The target is a bacterial acyl carrier protein.

Target sequence: MTTLSRDQVREMMGEVLAAQGKELPANDDAQLSEIGFRSLDFSELALRVEDELDTELNFDAPGLRSIETVGDVLTFIDQLQQAS

Starting antibody Fv, with each chain numbered sequentially: VH: EVQLQESGPSLVKPSQTLSLTCSVTGDSISKHGYSWIRKFPGNKLEYMGYIKPNGSTFYHPSLKSRISITRDTSKNQYYLQLNSVTTEDTATYYCARSRLSYWGQGTSVTVSS VL: DIVLTQSPATLSVTPGDSVSLSCRASQSIHSILHWYQQKSHESPRLLIKYMKYLESGIPSRFSGSGSGTDFTLSINSVETEDFGMYFCQQRLGGLRTFGGGTKLEIK

In silico complex, binder last:
């Protein structure tokens, strides 16, 4: 397996939040700012994704600044996996 | 099953270059990142650096002027070169896959006159 | 540089005791903290990744907890094969660094 499904990344995102005492809502439209998903949470998610794929992804790619919701995170990571 | 094995000299003189080889079986080294780690007398571990699947490298800042990690994908081997060694480089050297779930047995290297 | 400080340096216990090993980071590393075991004459072995997730094949008597800068490895009912060195390791910012280690030895 050389890619993570959307559901696998969602589960991983939930684990990152749970380690910080935060919860991932089921709704992908949930705002990251309201659930408390911050830059360190994203950094850990990125490392977990890279470790699972055993590869480096370009998280400086265009589109990062437009990430506002849970769904945006999931879509961005899917796009990075397809570009690599 | 992935297996890693270090090889190289057990004794190196000060100011010389330490050269070690990691032979990998059960995996293609072009598919994963591979690392060098060393353990000093006194049981301190130092992550020295790694080589990525695409061949680019990352090194510990304290070693950057002296270290080189390279590979030969046709031999399924990767290499450590550490220049200008001193007695402080005496350690057990390990090769490992990037998640550090697979380690070689380690090879003891003494730097001494 | 992120410094990891492990304590105690040595922990002497009797088999069957439950123990906790401490790792403190000089700055927040979120939960990007891994635990390794190294027994005499063996290579290090990954026990726990990302603070609390057991690696495959690791007995459930091992567990991890913590937050941000303060992390704990717990062993419930130490067995004779558990004696050896324990290292924490972090990867915030790319390159890994290790703590100084805790020696778990028989009392």
């Amino acid at each position: 397996m050389t890619t993570l499904s959307r559901d696998q990344v969602r589960e991983m995102m939930g684990e990152v939040l749970a380690a910080q005492g935060k919860e991932l809502p089921a709704n992908d439209d949930a705002q990251l700012s309201e659930i408390g998903f911050r830059s360190l949470d994203f950094s850990e998610l990125a490392l977990r994704v890279e470790d699972e794929l055993d590869t480096e992804l370009n998280f400086d790619a265009p589109g990062l600044r437009s990430i506002e919701t849970v769904g945006d995170v999931l879509t961005f990571i899917d796009q990075l996996q397809q570009a690599s | 099953e992935v297996q890693l094995q270090e090889s190289g000299p057990s004794l190196v003189k000060p100011s010389q270059t330490l050269s070690l080889t990691c032979s990998v079986t059960g995996d293609s080294i072009s598919k994963h990142g591979y690392s060098w780690i060393r353990k000093f007398p006194g049981n301190k571990l130092e992550y020295m650096g790694y080589i990525k699947p695409n061949g680019s490298t990352f090194y510990h800042p304290s070693l950057k002027s002296r270290i080189s990690i390279t590979r030969d994908t046709s031999k399924n081997q990767y290499y450590l070169q550490l220049n200008s060694v001193t007695t402080e480089d005496t350690a057990t050297y390990y090769c490992a896959r990037s998640r550090l779930s697979y380690w070689g047995q380690g090879t003891s290297v003494t730097v001494s006159s | 540089d992120i410094v990891l400080t492990q304590s105690p340096a040595t922990l002497s216990v009797t088999p069957g005791d439950s123990v906790s090993l401490s790792c403190r980071a000089s700055q927040s590393i979120h939960s990007i903290l891994h635990w390794y075991q190294q027994k005499s004459h063996e290579s290090p072995r990954l026990l726990i990744k990302y603070m609390k997730y057991l690696e495959s094949g690791i007995p459930s008597r091992f567990s991890g907890s913590g937050s941000g800068t303060d992390f704990t490895l717990s062993i419930n009912s130490v067995e004779t094969e558990d004696f050896g060195m324990y290292f924490c390791q972090q990867r915030l910012g790319g390159l890994r660094t290790f703590g100084g280690g805790t020696k778990l030895e028989i009392k």

Every structure described here, and every gain, loss or lack of change, is a computed estimate and not a measurement.

Q: What does heavy H32G/light H30L do to the starting design?

A: It is predicted to weaken binding, so the start remains the parent. Heavy His32 hydrogen-bonds to target Asp54, a contact that glycine loses. Light His30 lies against target Gln20, Leu40, Asp41 and Glu44, hydrogen-bonding to the acids. Leucine has no polar group to offer them, and it ends up beside target Ser39 and Leu64 in a different binding orientation. Either loss could be responsible.

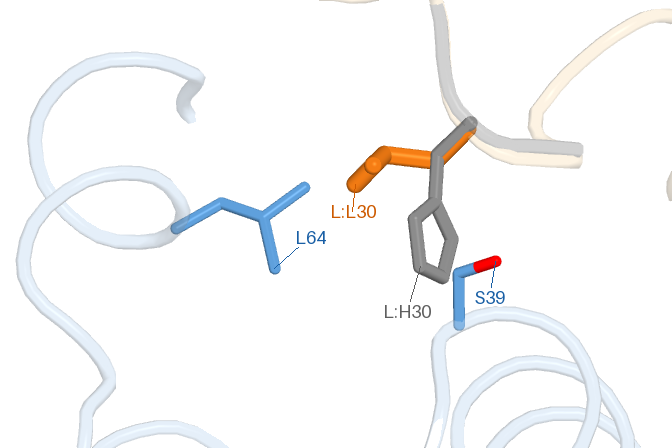
Light H30L near target Ser39 and Leu64, with the old binder overlaid on the new pose, the old side chain gray, the new one orange and target residues blue. Each close-up shows one of several predicted models, with close polar atoms joined by dashes; a bond that most other predictions lack is treated as absent in the text.

Q: How does heavy P53N/R99N fare?

A: It scores about level with the parent and is not kept. Heavy Asn53 hydrogen-bonds to target Thr55, where proline has no lasting contact. Heavy Asn99 rests on target Asp51 as arginine does, adding hydrogen bonds to that residue's backbone and to target Asp54. The contacts alone do not explain why these additions bring no gain.

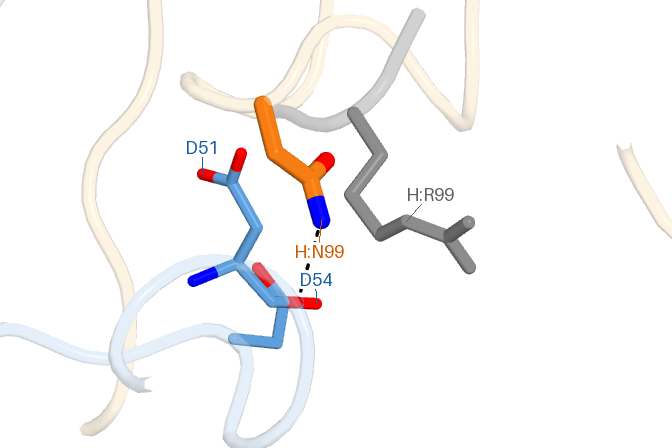
Heavy R99N with target Asp51 and Asp54.

Q: What follows from light S31G/Y50D?

A: The variant is far less likely to bind, by the model, and cannot be placed reliably on the target. In the parent, light Ser31 hydrogen-bonds to target Glu44, while light Tyr50 covers target Glu44, Leu47 and Arg48 and bonds to Asp51. The replacements remove both hydroxyls and the ring, and the new aspartate may be repelled by the nearby acids.

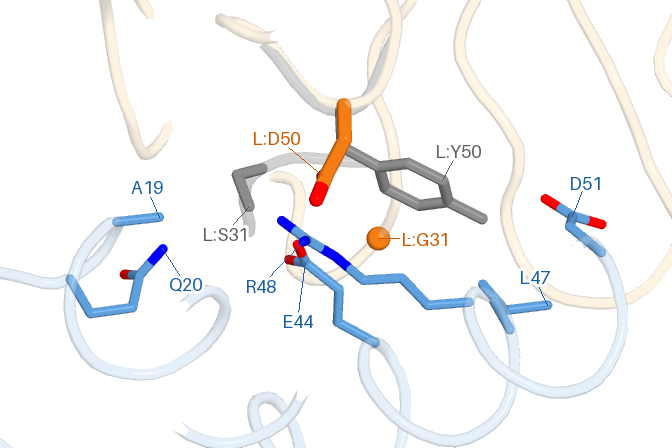
Light S31G/Y50D superimposed on the parent's pose, near target Glu44, Leu47, Arg48 and Asp51.

Q: What about heavy P53S/light Y53T?

A: This step is predicted to strengthen binding, and it becomes the parent. Heavy Ser53 hydrogen-bonds to target Glu56 through both side chain and backbone, whereas proline has neither a hydroxyl nor a backbone NH to donate. Light position 53 only grazes the target before and after, and light Tyr50 now also leans on target Asp51. Serine is the likelier contributor, though it is not tested alone.

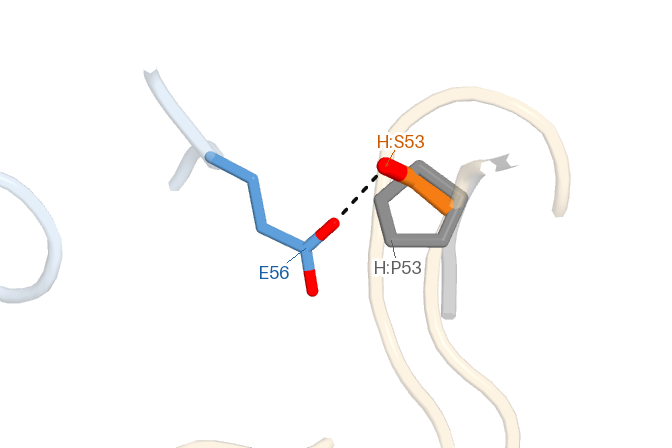
Heavy P53S with target Glu56, the old binder overlaid on the new pose.

Q: How does heavy K52L/light H30L compare with the new parent?

A: It is far inferior by the score. Light Leu30 still meets target Leu40 and Glu44 but lacks histidine's hydrogen bonds, and neighboring light Ser31 loses its backbone bond to Glu44. Heavy Leu52 only brushes target Glu56, which lysine rests against. The eroded polar network around light position 30 is a plausible cause.

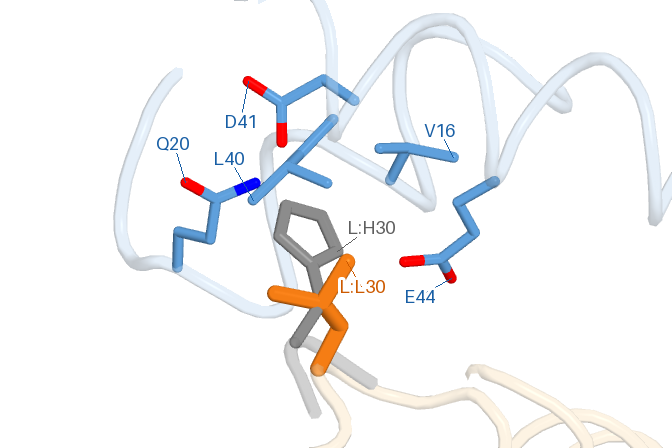
Light H30L with target Gln20, Leu40, Asp41 and Glu44.

Q: What happens with heavy K52R/light Y50Q?

A: A large loss of binding is predicted. Heavy Arg52 forms a salt bridge with target Glu50, but light Gln50 holds only target Arg48 out of the broad patch that tyrosine covers. The antibody shifts, taking heavy His32 off target Asp54. A flexible amide seems a poor substitute for the aromatic ring, even with a new charge pair elsewhere.

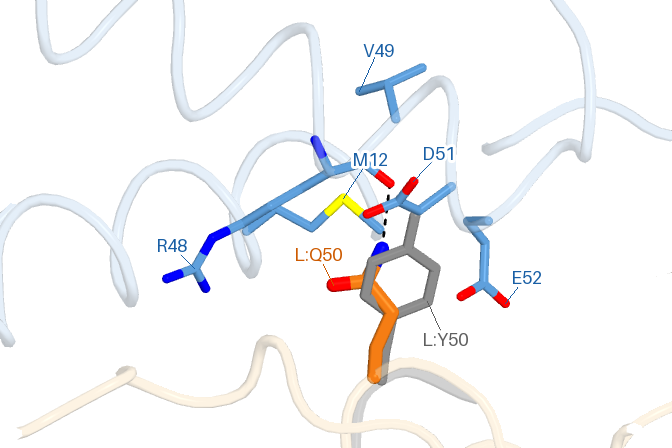
Light Y50Q near target Arg48 and Asp51, the old binder overlaid on the new pose.

Q: What is the effect of light S31N/Y50F?

A: The pair is predicted to be damaging. Light Phe50 preserves the ring's packing but not tyrosine's hydrogen bonds, including the one to target Asp51. Light Asn31 only skims target Ala19 and Glu44, without serine's bonds. A salt bridge to Asp51 passes from light Arg91 to light Lys49. Packing alone appears insufficient here, though the loss is milder than in the earlier steps that remove the ring.

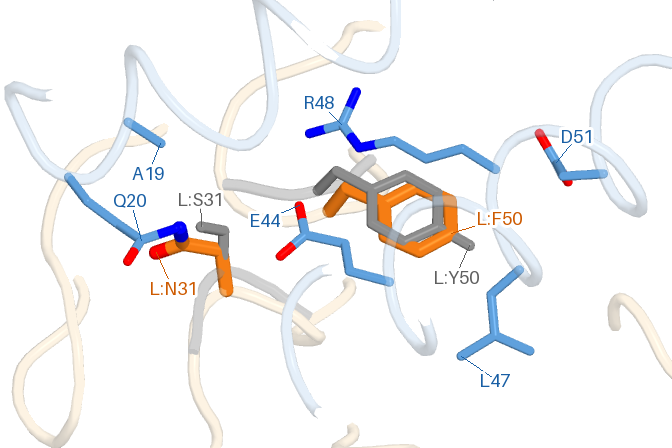
Light S31N/Y50F with target Ala19, Glu44, Leu47, Arg48 and Asp51.

Q: And heavy G33R/light Y50N?

A: By the model, binding becomes much less likely, and no dependable complex emerges. Asparagine is too small to span the surface under light Tyr50. Arginine also adds bulk where heavy Gly33 sits at the edge of target Glu56. Both explanations are inferences from the parent's structure.

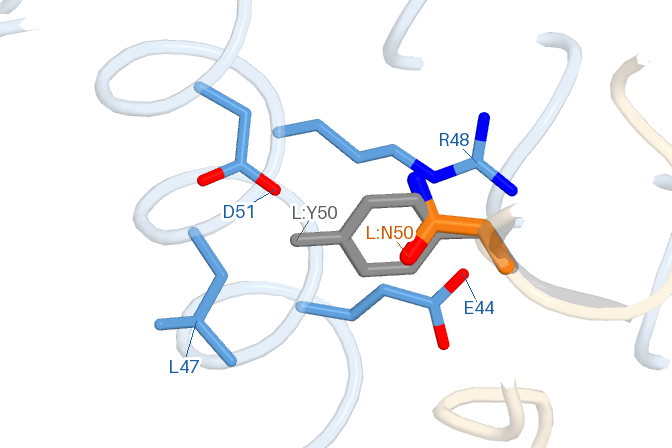
Light Y50N superimposed on the parent's pose, near target Glu44, Leu47, Arg48 and Asp51.

Q: Where does heavy K31R/light H30L leave the design?

A: It is inferior to the parent by the score. Heavy position 31 makes only glancing contact with target Thr55, as lysine or arginine. Light Leu30 keeps just target Leu40 and loses the bonds to Asp41 and Glu44, although light Ser31 gains one to target Arg48. With so little changing on the heavy side, suspicion falls on the missing histidine.

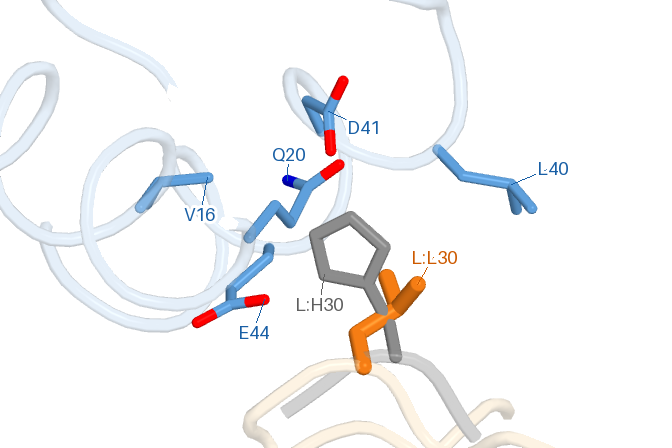
Light H30L beside target Gln20, Leu40, Asp41 and Glu44.

Q: What comes of heavy G33D/light M51I?

A: The step is predicted to be severely damaging, and the model settles on no trustworthy arrangement. Aspartate at heavy position 33 would put a negative charge near target Glu56. Since the oppositely charged arginine also appears in a poor variant, lack of room may matter too. Branched isoleucine could separately disturb the fit of light Met51 against target Ala19.

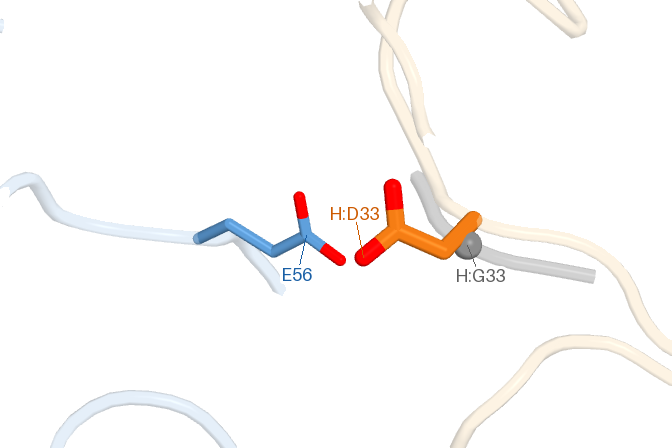
Heavy G33D superimposed on the parent's pose, near target Glu56.

Q: What does heavy K52L/S98L bring?

A: It is far superior by the score and is carried forward as the parent. The direct changes are modest: heavy Leu52 rests on target Glu56 as lysine does, and heavy Leu98 brushes it where serine has no stable contact. Nearby, heavy Arg99 gains a salt bridge to target Glu50 and heavy His32 gains a hydrogen bond to target Asp54, while light Arg91 loses its bridge to Asp51.

The leucines may help by positioning their polar neighbors, but neither can be credited alone. K52L also occurs in an earlier poor variant, which suggests that light H30L does the harm there.

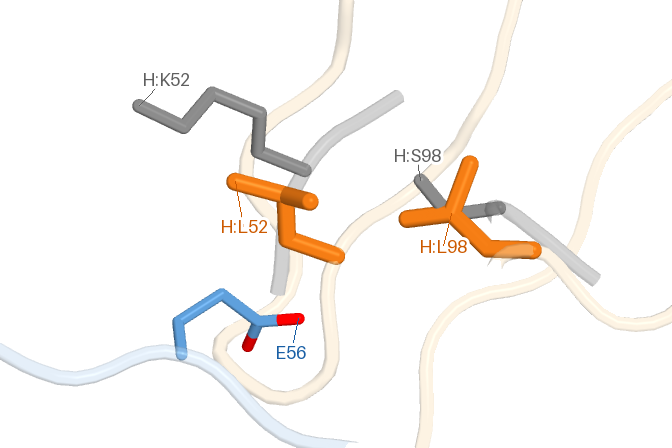
Heavy K52L/S98L with target Glu56.

Q: How does heavy L52R/light S31A perform on this parent?

A: It is predicted to weaken binding sharply. Light Ala31 lacks a hydroxyl and loses serine's hydrogen bonds to target Glu44. Heavy Arg52 lies against target Glu56 without forming a salt bridge, and heavy Arg99 loses its own bridge to that residue. New bridges to target Asp51 do not compensate, so simply adding positive charge seems no guarantee on this acidic surface.

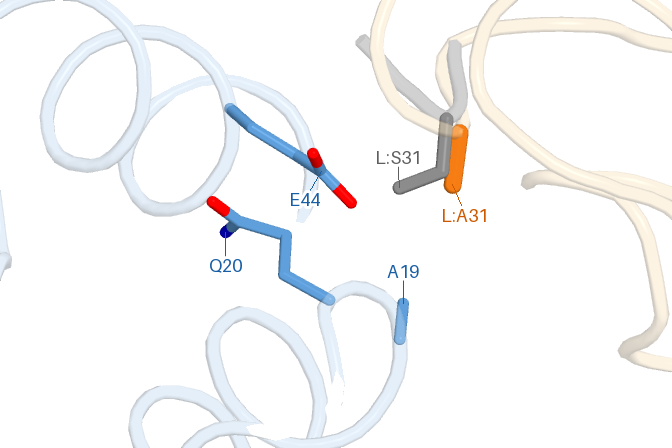
Light S31A with target Ala19, Gln20 and Glu44.

Q: What is the result of heavy H32N/light I32K?

A: The model rates this variant much less likely to bind and finds no convincing placement for it. Asparagine may not reproduce the way heavy His32 packs against target Asp54 and bonds to its side chain and backbone. Lysine puts a charge where light Ile32 meets target Glu44 and Leu47, which could spoil the nonpolar contact with the leucine.

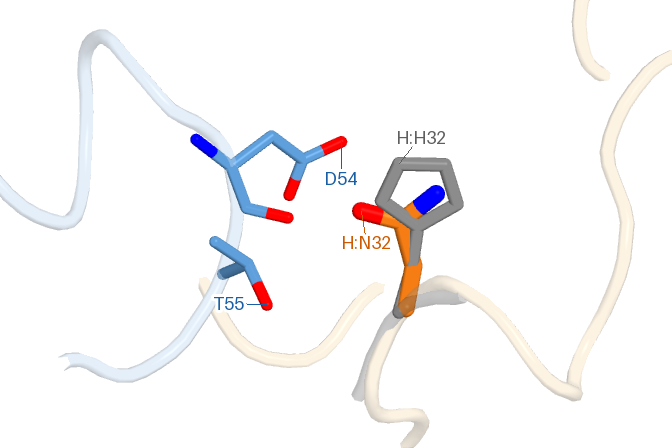
Heavy H32N superimposed on the parent's pose, near target Asp54 and Thr55.

Q: What changes with heavy L100R/light I32V?

A: The pair is predicted to be tolerated, with no clear gain, so the parent stays. Light Val32 keeps isoleucine's contacts with target Glu44 and Leu47. Heavy Arg100 retains leucine's packing against target Asp54, adding a salt bridge to it and hydrogen bonds to the backbone of target Asp51 and Glu52. The cost of stripping water from these groups may offset the benefit.

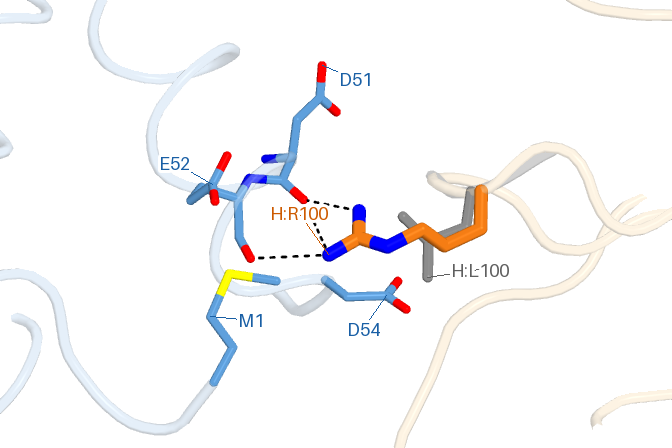
Heavy L100R with target Asp51, Glu52 and Asp54.

Q: How about heavy R97F/R99Y?

A: By the score, it is markedly inferior. Heavy Arg97 forms a salt bridge with target Asp54, whereas phenylalanine makes no lasting contact. Heavy Tyr99 keeps much of arginine's packing but cannot supply its bridges to target Glu50 and Glu56. Heavy His32 and Leu100 also lose contacts with Asp54. This cluster of acids appears to need charged partners in these places.

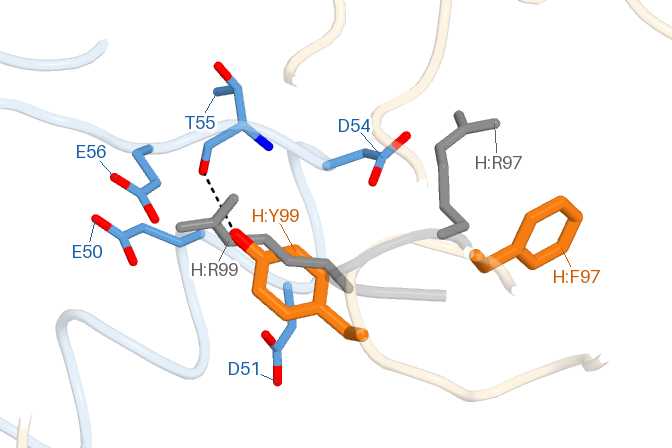
Heavy R97F/R99Y with target Glu50, Asp51, Asp54 and Glu56.

Q: What does light H30L/S31Y do?

A: Predicted binding falls steeply. Light Leu30 and Tyr31 both press against target Glu44, but neither hydrogen-bonds to it as histidine and serine do. The antibody shifts, and heavy Ser53 loses its hold on target Glu56. Tyrosine has a hydroxyl, but probably carries it too far from the backbone to stand in for serine.

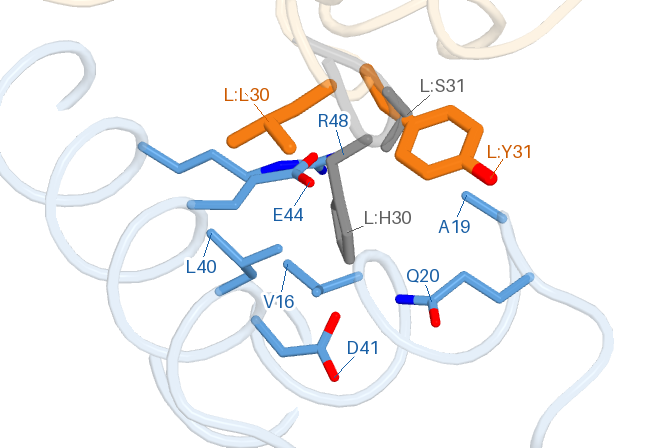
Light H30L/S31Y with target Ala19, Leu40, Asp41 and Glu44.

Q: What is the outcome of heavy S53A/light S31D?

A: It is predicted to be highly damaging, leaving the position on the target uncertain. Alanine removes the hydroxyl that heavy Ser53 offers target Glu56. Aspartate replaces light Ser31, a donor to target Glu44, with a charge likely to repel it. Both chains are affected, and their shares cannot be separated.

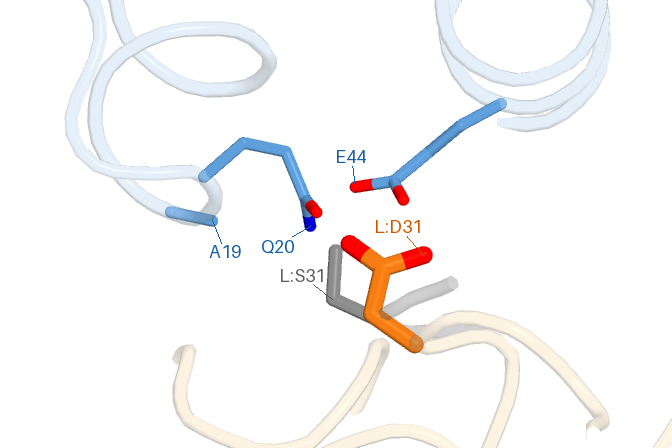
Light S31D superimposed on the parent's pose, near target Ala19, Gln20 and Glu44.

Q: How does heavy H32N/R99N turn out?

A: The variant is far inferior by the score. Heavy Asn32 touches target Asp54 without histidine's hydrogen bonds. Heavy Asn99 bonds to target Asp51 and Asp54 but gives up the salt bridges to Glu50 and Glu56. Heavy Ser53 also loses Glu56, which heavy Tyr50 picks up. R99N is part of a neutral step on the starting design, where Arg99 lacks those bridges, so its cost may depend on context, or H32N may account for the drop.

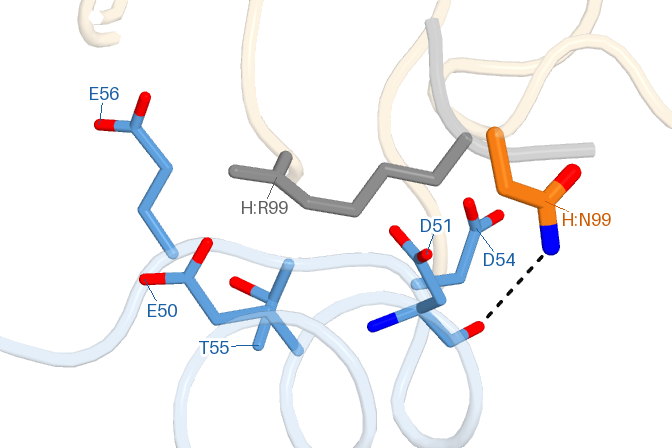
Heavy R99N with target Glu50, Asp51, Asp54 and Glu56.

The best design overall carries heavy K52L/P53S/S98L and light Y53T. It is far superior to the start by the score, and its interface is modelled with confidence.

Its sequence is: VH: EVQLQESGPSLVKPSQTLSLTCSVTGDSISKHGYSWIRKFPGNKLEYMGYILSNGSTFYHPSLKSRISITRDTSKNQYYLQLNSVTTEDTATYYCARLRLSYWGQGTSVTVSS VL: DIVLTQSPATLSVTPGDSVSLSCRASQSIHSILHWYQQKSHESPRLLIKYMKTLESGIPSRFSGSGSGTDFTLSINSVETEDFGMYFCQQRLGGLRTFGGGTKLEIK

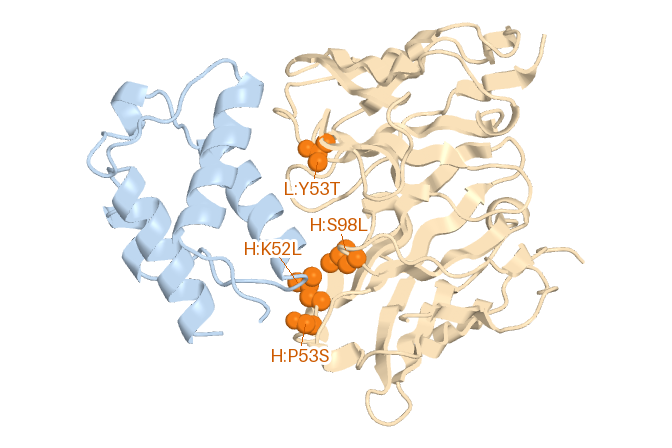
The whole final complex, with the target pale blue, the binder pale orange and the side chains that differ from the start as orange spheres.

Q: What does this target want from a binder?

A: The predictions favor well-placed hydrogen-bond donors and positive charges against a largely acidic surface, although every inference comes from paired replacements. On the light chain, they favor histidine at 30 for target Asp41 and Glu44, and a small serine at 31 for Glu44. Tyrosine at 50 supplies both a ring over target Leu47 and Arg48 and a hydroxyl for Asp51. A branched nonpolar residue at 32, isoleucine or valine, suits target Leu47, while light Leu92 covers target Leu40.

On the heavy chain, the predictions favor His32 and Arg97 for target Asp54, Arg99 for Glu50 and Glu56, and Ser53 for Glu56. Leucines at 52 and 98 accompany the largest gain, and position 100 accepts leucine or arginine.

They argue against removing these donors, placing aspartate beside the target's acids, putting lysine at light 32 or enlarging heavy Gly33. Extra contacts are not enough in themselves: variants that add them while giving up the established hydrogen bonds to target Glu44 or Asp54 are predicted to bind more weakly.